Q: The target is a DNA-binding helix-turn-helix protein from Providencia: MNNNHTISEIIGHKIKFIRERKKLPLQEVADAVGIDEMQQIRYEKGQSRIPIDKLKQYADYFGINMVTFFIFTEVEKKKIREHVKKTEKFIS

The starting binder is a nanobody: EVQLQASGGGLVQAGGSLRLSCAASRSISGPAITGWYRQAPGKQRELVASIIGNGRIYYPDSVKGRFAISRDNAENTVYLQMNSLKPEDTAVYYCNTFFYDRGDFWGQGTQVTVSS

A model of the two together, with the target as the first chain:
Amino acid sequence: MNNNHTISEIIGHKIKFIRERKKLPLQEVADAVGIDEMQQIRYEKGQSRIPIDKLKQYADYFGINMVTFFIFTEVEKKKIREHVKKTEKFIS
Amino acid sequence: EVQLQASGGGLVQAGGSLRLSCAASRSISGPAITGWYRQAPGKQRELVASIIGNGRIYYPDSVKGRFAISRDNAENTVYLQMNSLKPEDTAVYYCNTFFYDRGDFWGQGTQVTVSS
Repeated sequence: MNNNHTISEIIGHKIKFIRERKKLPLQEVADAVGIDEMQQIRYEKGQSRIPIDKLKQYADYFGINMVTFFIFTEVEKKKIREHVKKTEKFIS
Repeated sequence: EVQLQASGGGLVQAGGSLRLSCAASRSISGPAITGWYRQAPGKQRELVASIIGNGRIYYPDSVKGRFAISRDNAENTVYLQMNSLKPEDTAVYYCNTFFYDRGDFWGQGTQVTVSS
């Protein structure tokens, strides 16, 4: 049970990657989705769960379909599988 | 693949205006982030103007009120209108289109030189 926010963390890193690649300020992205800079930092670092409604706002801001955030690399898929295994073992 | 051609750079006196054009080989509307960047000698490339995927426009404070980005979807062209130019605006200007699923496509740079 090493990270309760595994999917949110992966998506937060994707949001950070796009913002930095496009050289957009933290405040501009935060303003676009209606949160303060500290919450934007927490989402980008994976320190907070990203609510589904907020994820929709990020998708609308970037002009992409929300499902695009769930197209994971093989490394990301591996992280998700390991988290699921830990959760299943813990529950059963 | 998206091919980008930037044009319209040149030499202009301070206080003058230039209009840069960036023609794309296919549509750049919809799910794309399009923008202009500049790089002066010895400095890092910096964002000058962007149209984000939902149409929201962003300018850094250094150019806000002087520069205007626009897009002509019928011509697949993005423009940068630069007014009240200063010597500090001297740089190579690059256009870029970013698609989340295809990555970045960069135009060749166009030199803008503002003399005092």

With each chain numbered sequentially, where do they meet?

A: The nanobody's CDR3 lies against target helix residues I18, R21 and K22, and its CDR2 covers the target's L24, P25, E28, D60 and Y61. Framework residues Y37 and L47 reach target K22 and K23. All structures and binding effects here are computed, not measured. Each variant is compared with its parent, the best design so far.

Q: How does Y58→K in CDR2 affect affinity?

A: Predicted affinity decreases. The tyrosine lies across target L24, P25 and E28, while the lysine variant cannot be placed reliably. A positive charge might seem suited to E28, but it apparently cannot replace the tyrosine's fit.

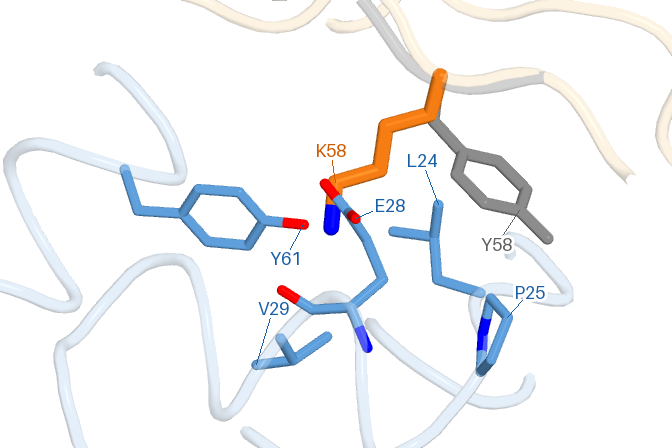
Y58→K on the parent's pose near target L24, P25 and E28, with the old side chain gray, the new one orange and the target blue. Here and below, any dashes link polar atoms that lie close in one sampled model; the discussion ignores those that don't recur across predictions.

Q: Is Y58→F an upgrade?

A: No, it's a predicted downgrade, with an uncertain pose. Only the hydroxyl is removed, and no hydrogen bond is modelled for it, so the contacts don't explain the loss. The ring alone seems insufficient.

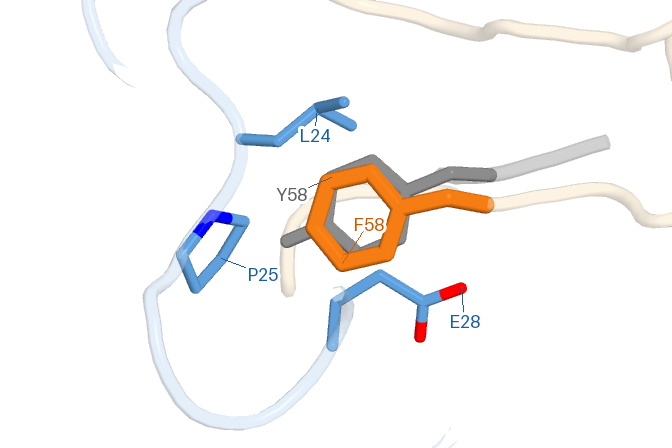
Y58→F beside target L24, P25 and E28.

Q: Is P31→R with I33→V, in CDR1, enhancing, neutral or detrimental?

A: Detrimental, by prediction. In the parent, P31 grazes target G63 and I33 rests against K22. The variant has no dependable pose, and either losing the rigid proline or shortening the isoleucine could be responsible.

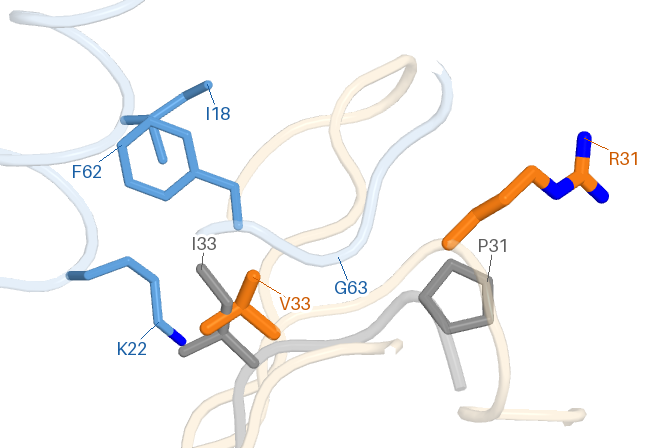
P31→R and I33→V near target K22, F62 and G63.

Q: Does G53→T in CDR2 compromise binding?

A: Yes, it is predicted to. The glycine skims target Y61, F62 and G63, and with threonine the placement becomes uncertain. There may be little room for a side chain so near the target.

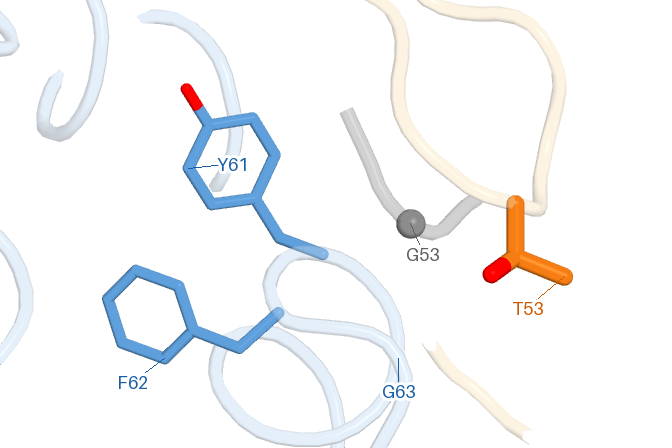
G53→T beside target Y61, F62 and G63.

Q: What do I52→F and N54→D do to affinity?

A: Computed affinity falls, and no clear pose emerges. The binder's I52 contacts target L24 and Y61, while N54 lies against D60 and Y61. Aspartate could be repelled by D60, though this pair doesn't isolate that effect.

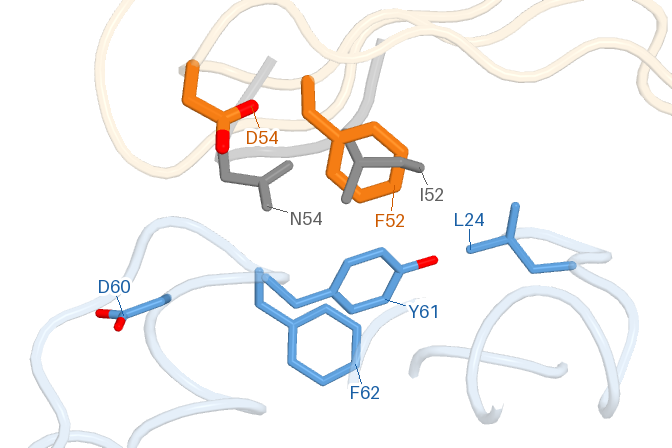
I52→F and N54→D on the parent's pose near target L24, D60 and Y61.

Q: Is the binder's A32→G with I52→F an upgrade?

A: Yes, a large predicted upgrade, and it becomes the parent. F52 keeps the contacts with target L24 and Y61, and G32 brushes F62 where alanine made no steady contact. Binder N54 gains a backbone hydrogen bond with D60, and Y100 reaches target F17. Glycine may let CDR1 settle while the ring covers more hydrophobic surface, but neither can be credited alone. Phenylalanine is evidently tolerated here, which casts more suspicion on N54→D.

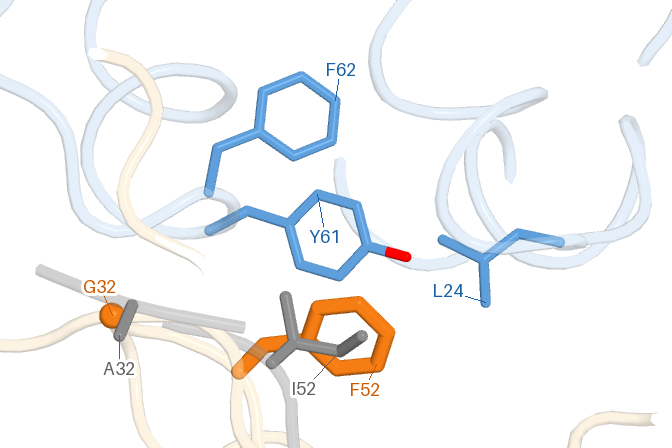
A32→G and I52→F near target L24, Y61 and F62.

Q: How would you classify F52→M?

A: Enhancing in the predictions, so M52 is carried forward with G32. Methionine touches the same target residues, L24 and Y61, while binder F98 loses contact with I18. The contacts don't explain the gain, though a flexible hydrophobic chain may fit better than a rigid ring.

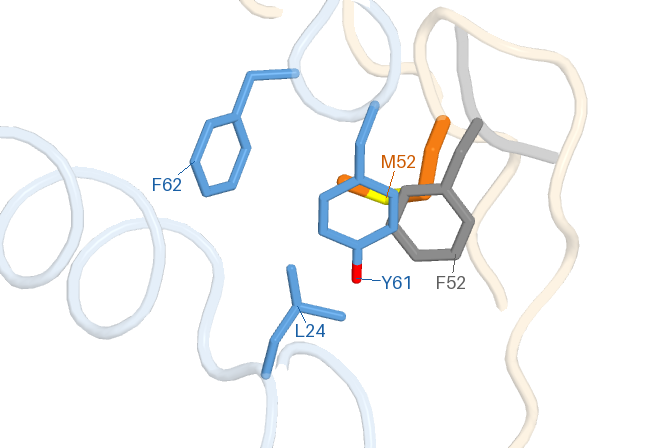
F52→M beside target L24, Y61 and F62.

Q: Does I33→V with G103→L compromise binding?

A: Yes, modelled binding weakens. I33 touches target K22 and F62 in this parent, but valine keeps only K22. Position 103 in CDR3 makes no steady contact either way. Binder F98 regains I18, but N96 loses its hydrogen bond to K22, and P31 and Y58 lose contact with G63 and L24 respectively. Either mutation might shift the loops.

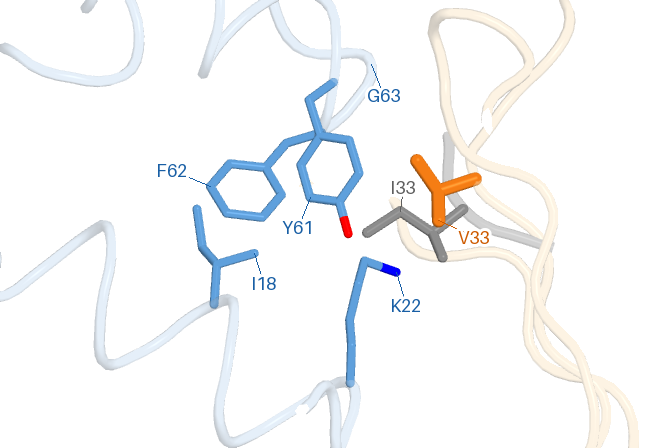
I33→V near target I18, K22 and F62.

Q: What is the effect of N96→Y in CDR3?

A: Predicted affinity drops. Tyrosine still hydrogen-bonds to target K22, but binder F98 slips off R21, and Y100 no longer nestles against F17 and E76. The larger ring probably displaces the rest of the loop.

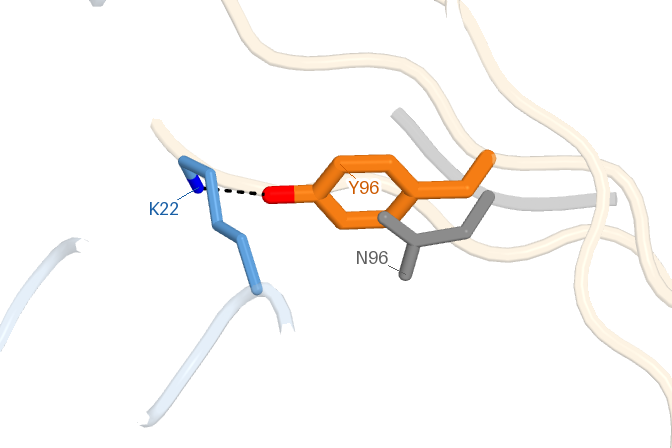
N96→Y beside target K22.

Q: Is N54→S with R56→K an upgrade?

A: No, it's a large predicted downgrade. Serine hydrogen-bonds to the backbone of target Y61, but the backbone bond with D60 goes. Lysine keeps R56's contact with Y61 yet loses target A32 and the salt bridge to E28. Binder Y100 also trades its hydrogen bond to E76 for one to K14. Keeping the charge does not preserve the bridge here, perhaps because arginine reaches farther.

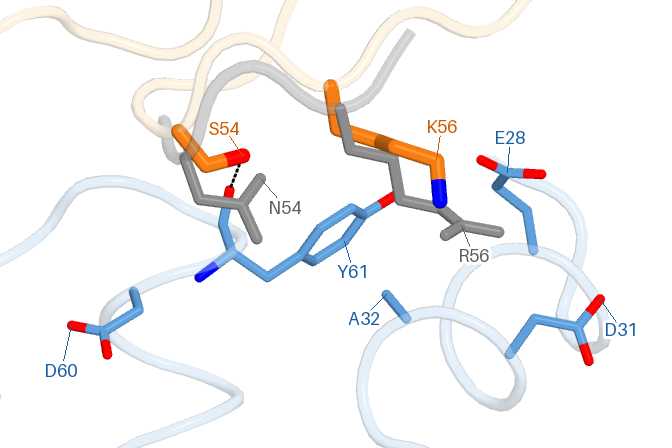
N54→S and R56→K near target E28, A32, D60 and Y61.

Q: Where does P31→K with N54→H fall?

A: It is computed to be strongly detrimental. Lysine only grazes target G63, where proline sat snugly. Histidine hydrogen-bonds to D60's backbone but gives up Y61. Framework Y37 and L47 lose close contact with target K22 and L24, and new hydrogen bonds from binder G32 and Y100 apparently don't compensate. The two mutations' shares are unknown.

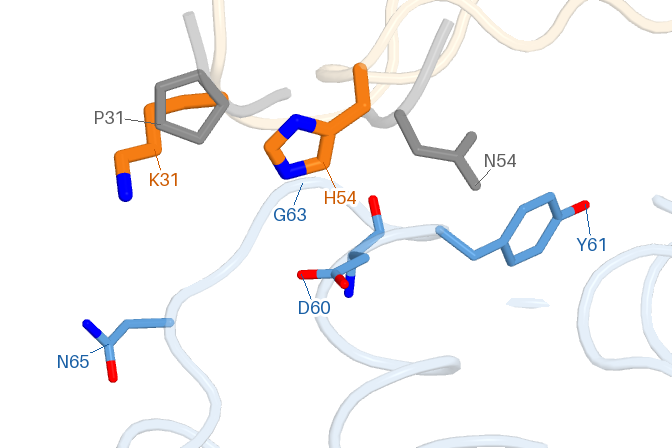
P31→K and N54→H near target D60, Y61 and G63.

Q: Does R56→Y with N96→D compromise binding?

A: Yes, severely, in the predictions, and the pose is unresolved. Tyrosine cannot form arginine's salt bridge with target E28. Aspartate could in principle pair with K22, asparagine's partner, but any such benefit fails to rescue the variant.

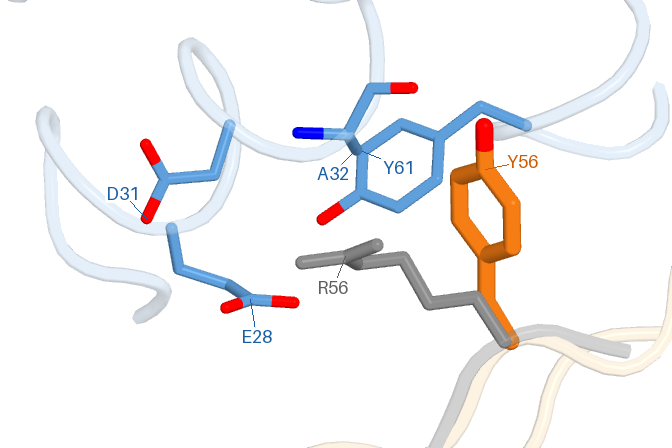
R56→Y on the parent's pose near target E28, A32 and Y61.

Q: How does R56→Y with Y58→G affect affinity?

A: Predicted affinity decreases sharply. The nanobody adopts another pose, with Y56 against the target's I11, I52 and F70 and hydrogen-bonded to R49, and G58 just reaching V67 and F70. Removing both side chains that meet E28 probably releases the original site, and the new contacts are a poor substitute.

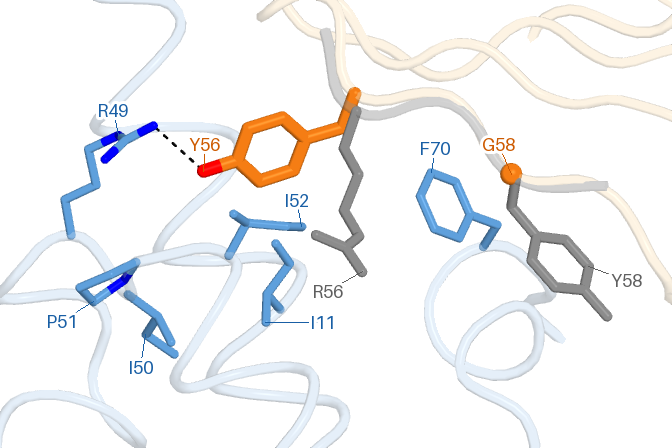
R56→Y and Y58→G, with the old binder laid onto the new pose, near target I11, R49, I52 and F70.

Q: Is I33→V with G53→L an upgrade?

A: No, it's a steep predicted downgrade. Valine keeps both target K22 and F62 this time. Leucine touches G63, but glycine's backbone hydrogen bond with Y61 disappears, and binder N54 loses its hold on D60. As with threonine, added bulk at 53 may push CDR2 away, although valine could contribute.

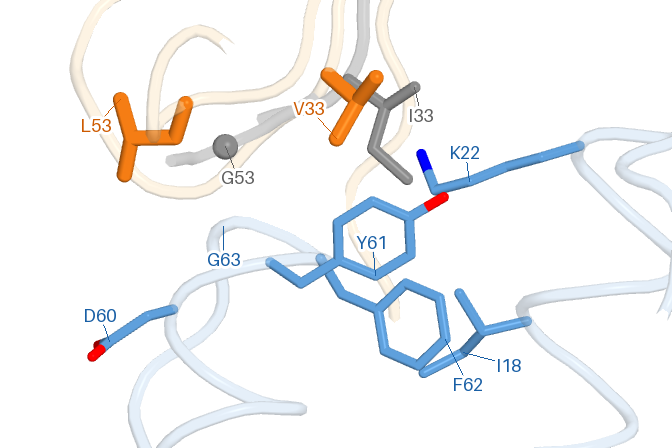
I33→V and G53→L near target K22, D60, Y61 and G63.

Q: Is I57→N in CDR2 enhancing, neutral or detrimental?

A: Neutral, by prediction, and the parent stays. Both side chains only skim target E28, which probably explains the tolerance. Binder Y37 sits less closely against K22, at no discernible cost.

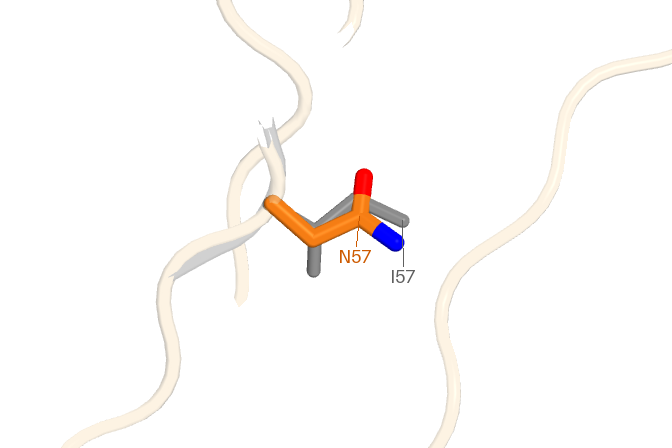
I57→N, with no target residue close enough to be drawn.

Q: Does M52→W compromise binding?

A: Yes, heavily, as modelled. Methionine fits against target L24 and Y61, whereas the tryptophan variant finds no reliable pose. Since isoleucine, phenylalanine and methionine are all accommodated, tryptophan probably exceeds the space.

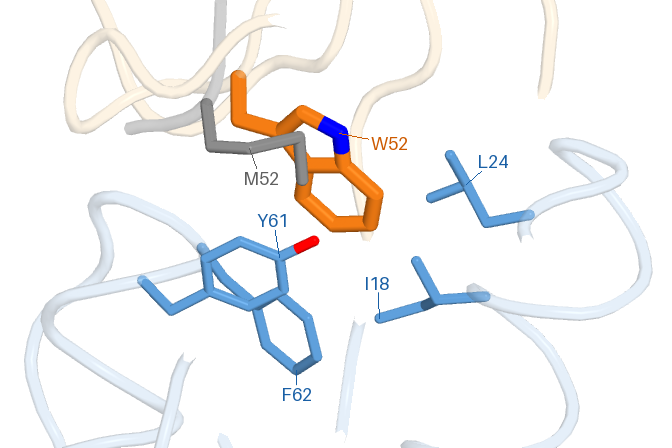
M52→W near target L24, Y61 and F62.

Q: What happens to affinity with G53→L and Y58→T?

A: It is predicted to fall greatly, leaving the placement uncertain. Leucine may crowd the backbone bond to target Y61, and threonine is likely too short to span L24, P25 and E28. This agrees with earlier changes at both positions without separating them.

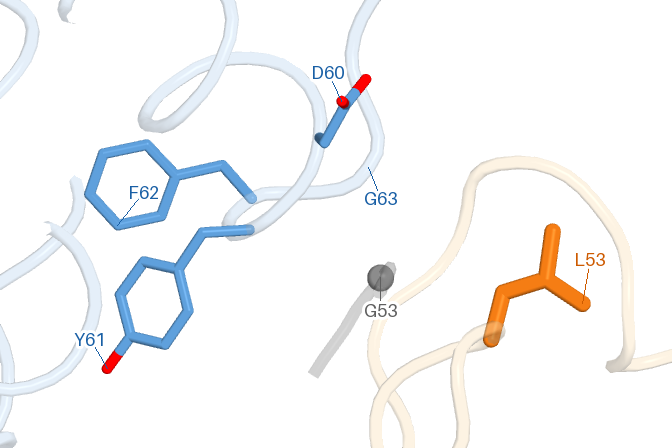
G53→L on the parent's pose near target D60, Y61 and G63.

Q: Is G32→T with R56→Q an upgrade?

A: No, it's a major predicted downgrade, without a trustworthy pose. Threonine adds bulk where glycine just reaches target G63, and neutral glutamine cannot make the salt bridge to E28. Either could account for it.

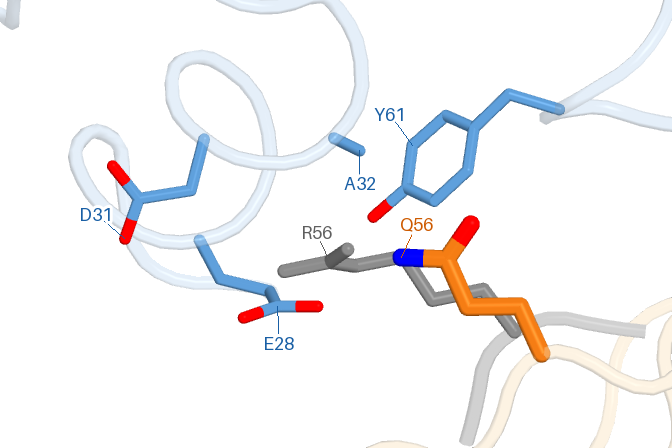
R56→Q on the parent's pose near target E28, A32 and Y61.

Q: Which design comes out best?

A: The one carrying A32→G and I52→M. It is predicted to bind far better than the start, with a confidently modelled interface: EVQLQASGGGLVQAGGSLRLSCAASRSISGPGITGWYRQAPGKQRELVASIMGNGRIYYPDSVKGRFAISRDNAENTVYLQMNSLKPEDTAVYYCNTFFYDRGDFWGQGTQVTVSS

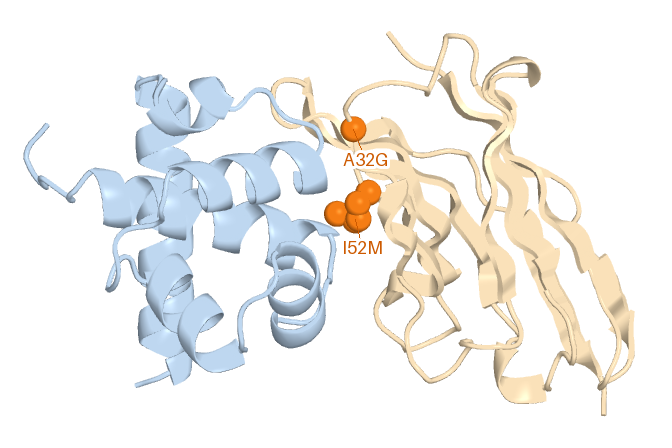
The final complex, with the target pale blue, the binder pale orange and the changed side chains as orange spheres.

Q: What does this target want from a binder?

A: The predictions favor a closely fitted CDR2. Position 52 wants a hydrophobic side chain against target L24 and Y61, with methionine the best of those tried. G53 and N54 bond to the backbone at Y61 and D60, R56 pairs with E28, and position 58 prefers tyrosine even to phenylalanine. In CDR1, the favored combination is P31, G32 and I33, though none was changed alone, and the same caveat applies to N54 and R56.

Target K22 is the other hub, held by binder Y37, N96 and D104, the last also pairing with R21. Binder F98 and Y100 lay aromatic rings on the neighboring helical surface. Of these, only N96 was varied, so the others' importance is inferred from contacts.

The predictions argue against tryptophan at 52, side chains at 53, a bulky ring at 96, and replacing N54, R56 or Y58. Position 57, at the edge, tolerates a polar substitute.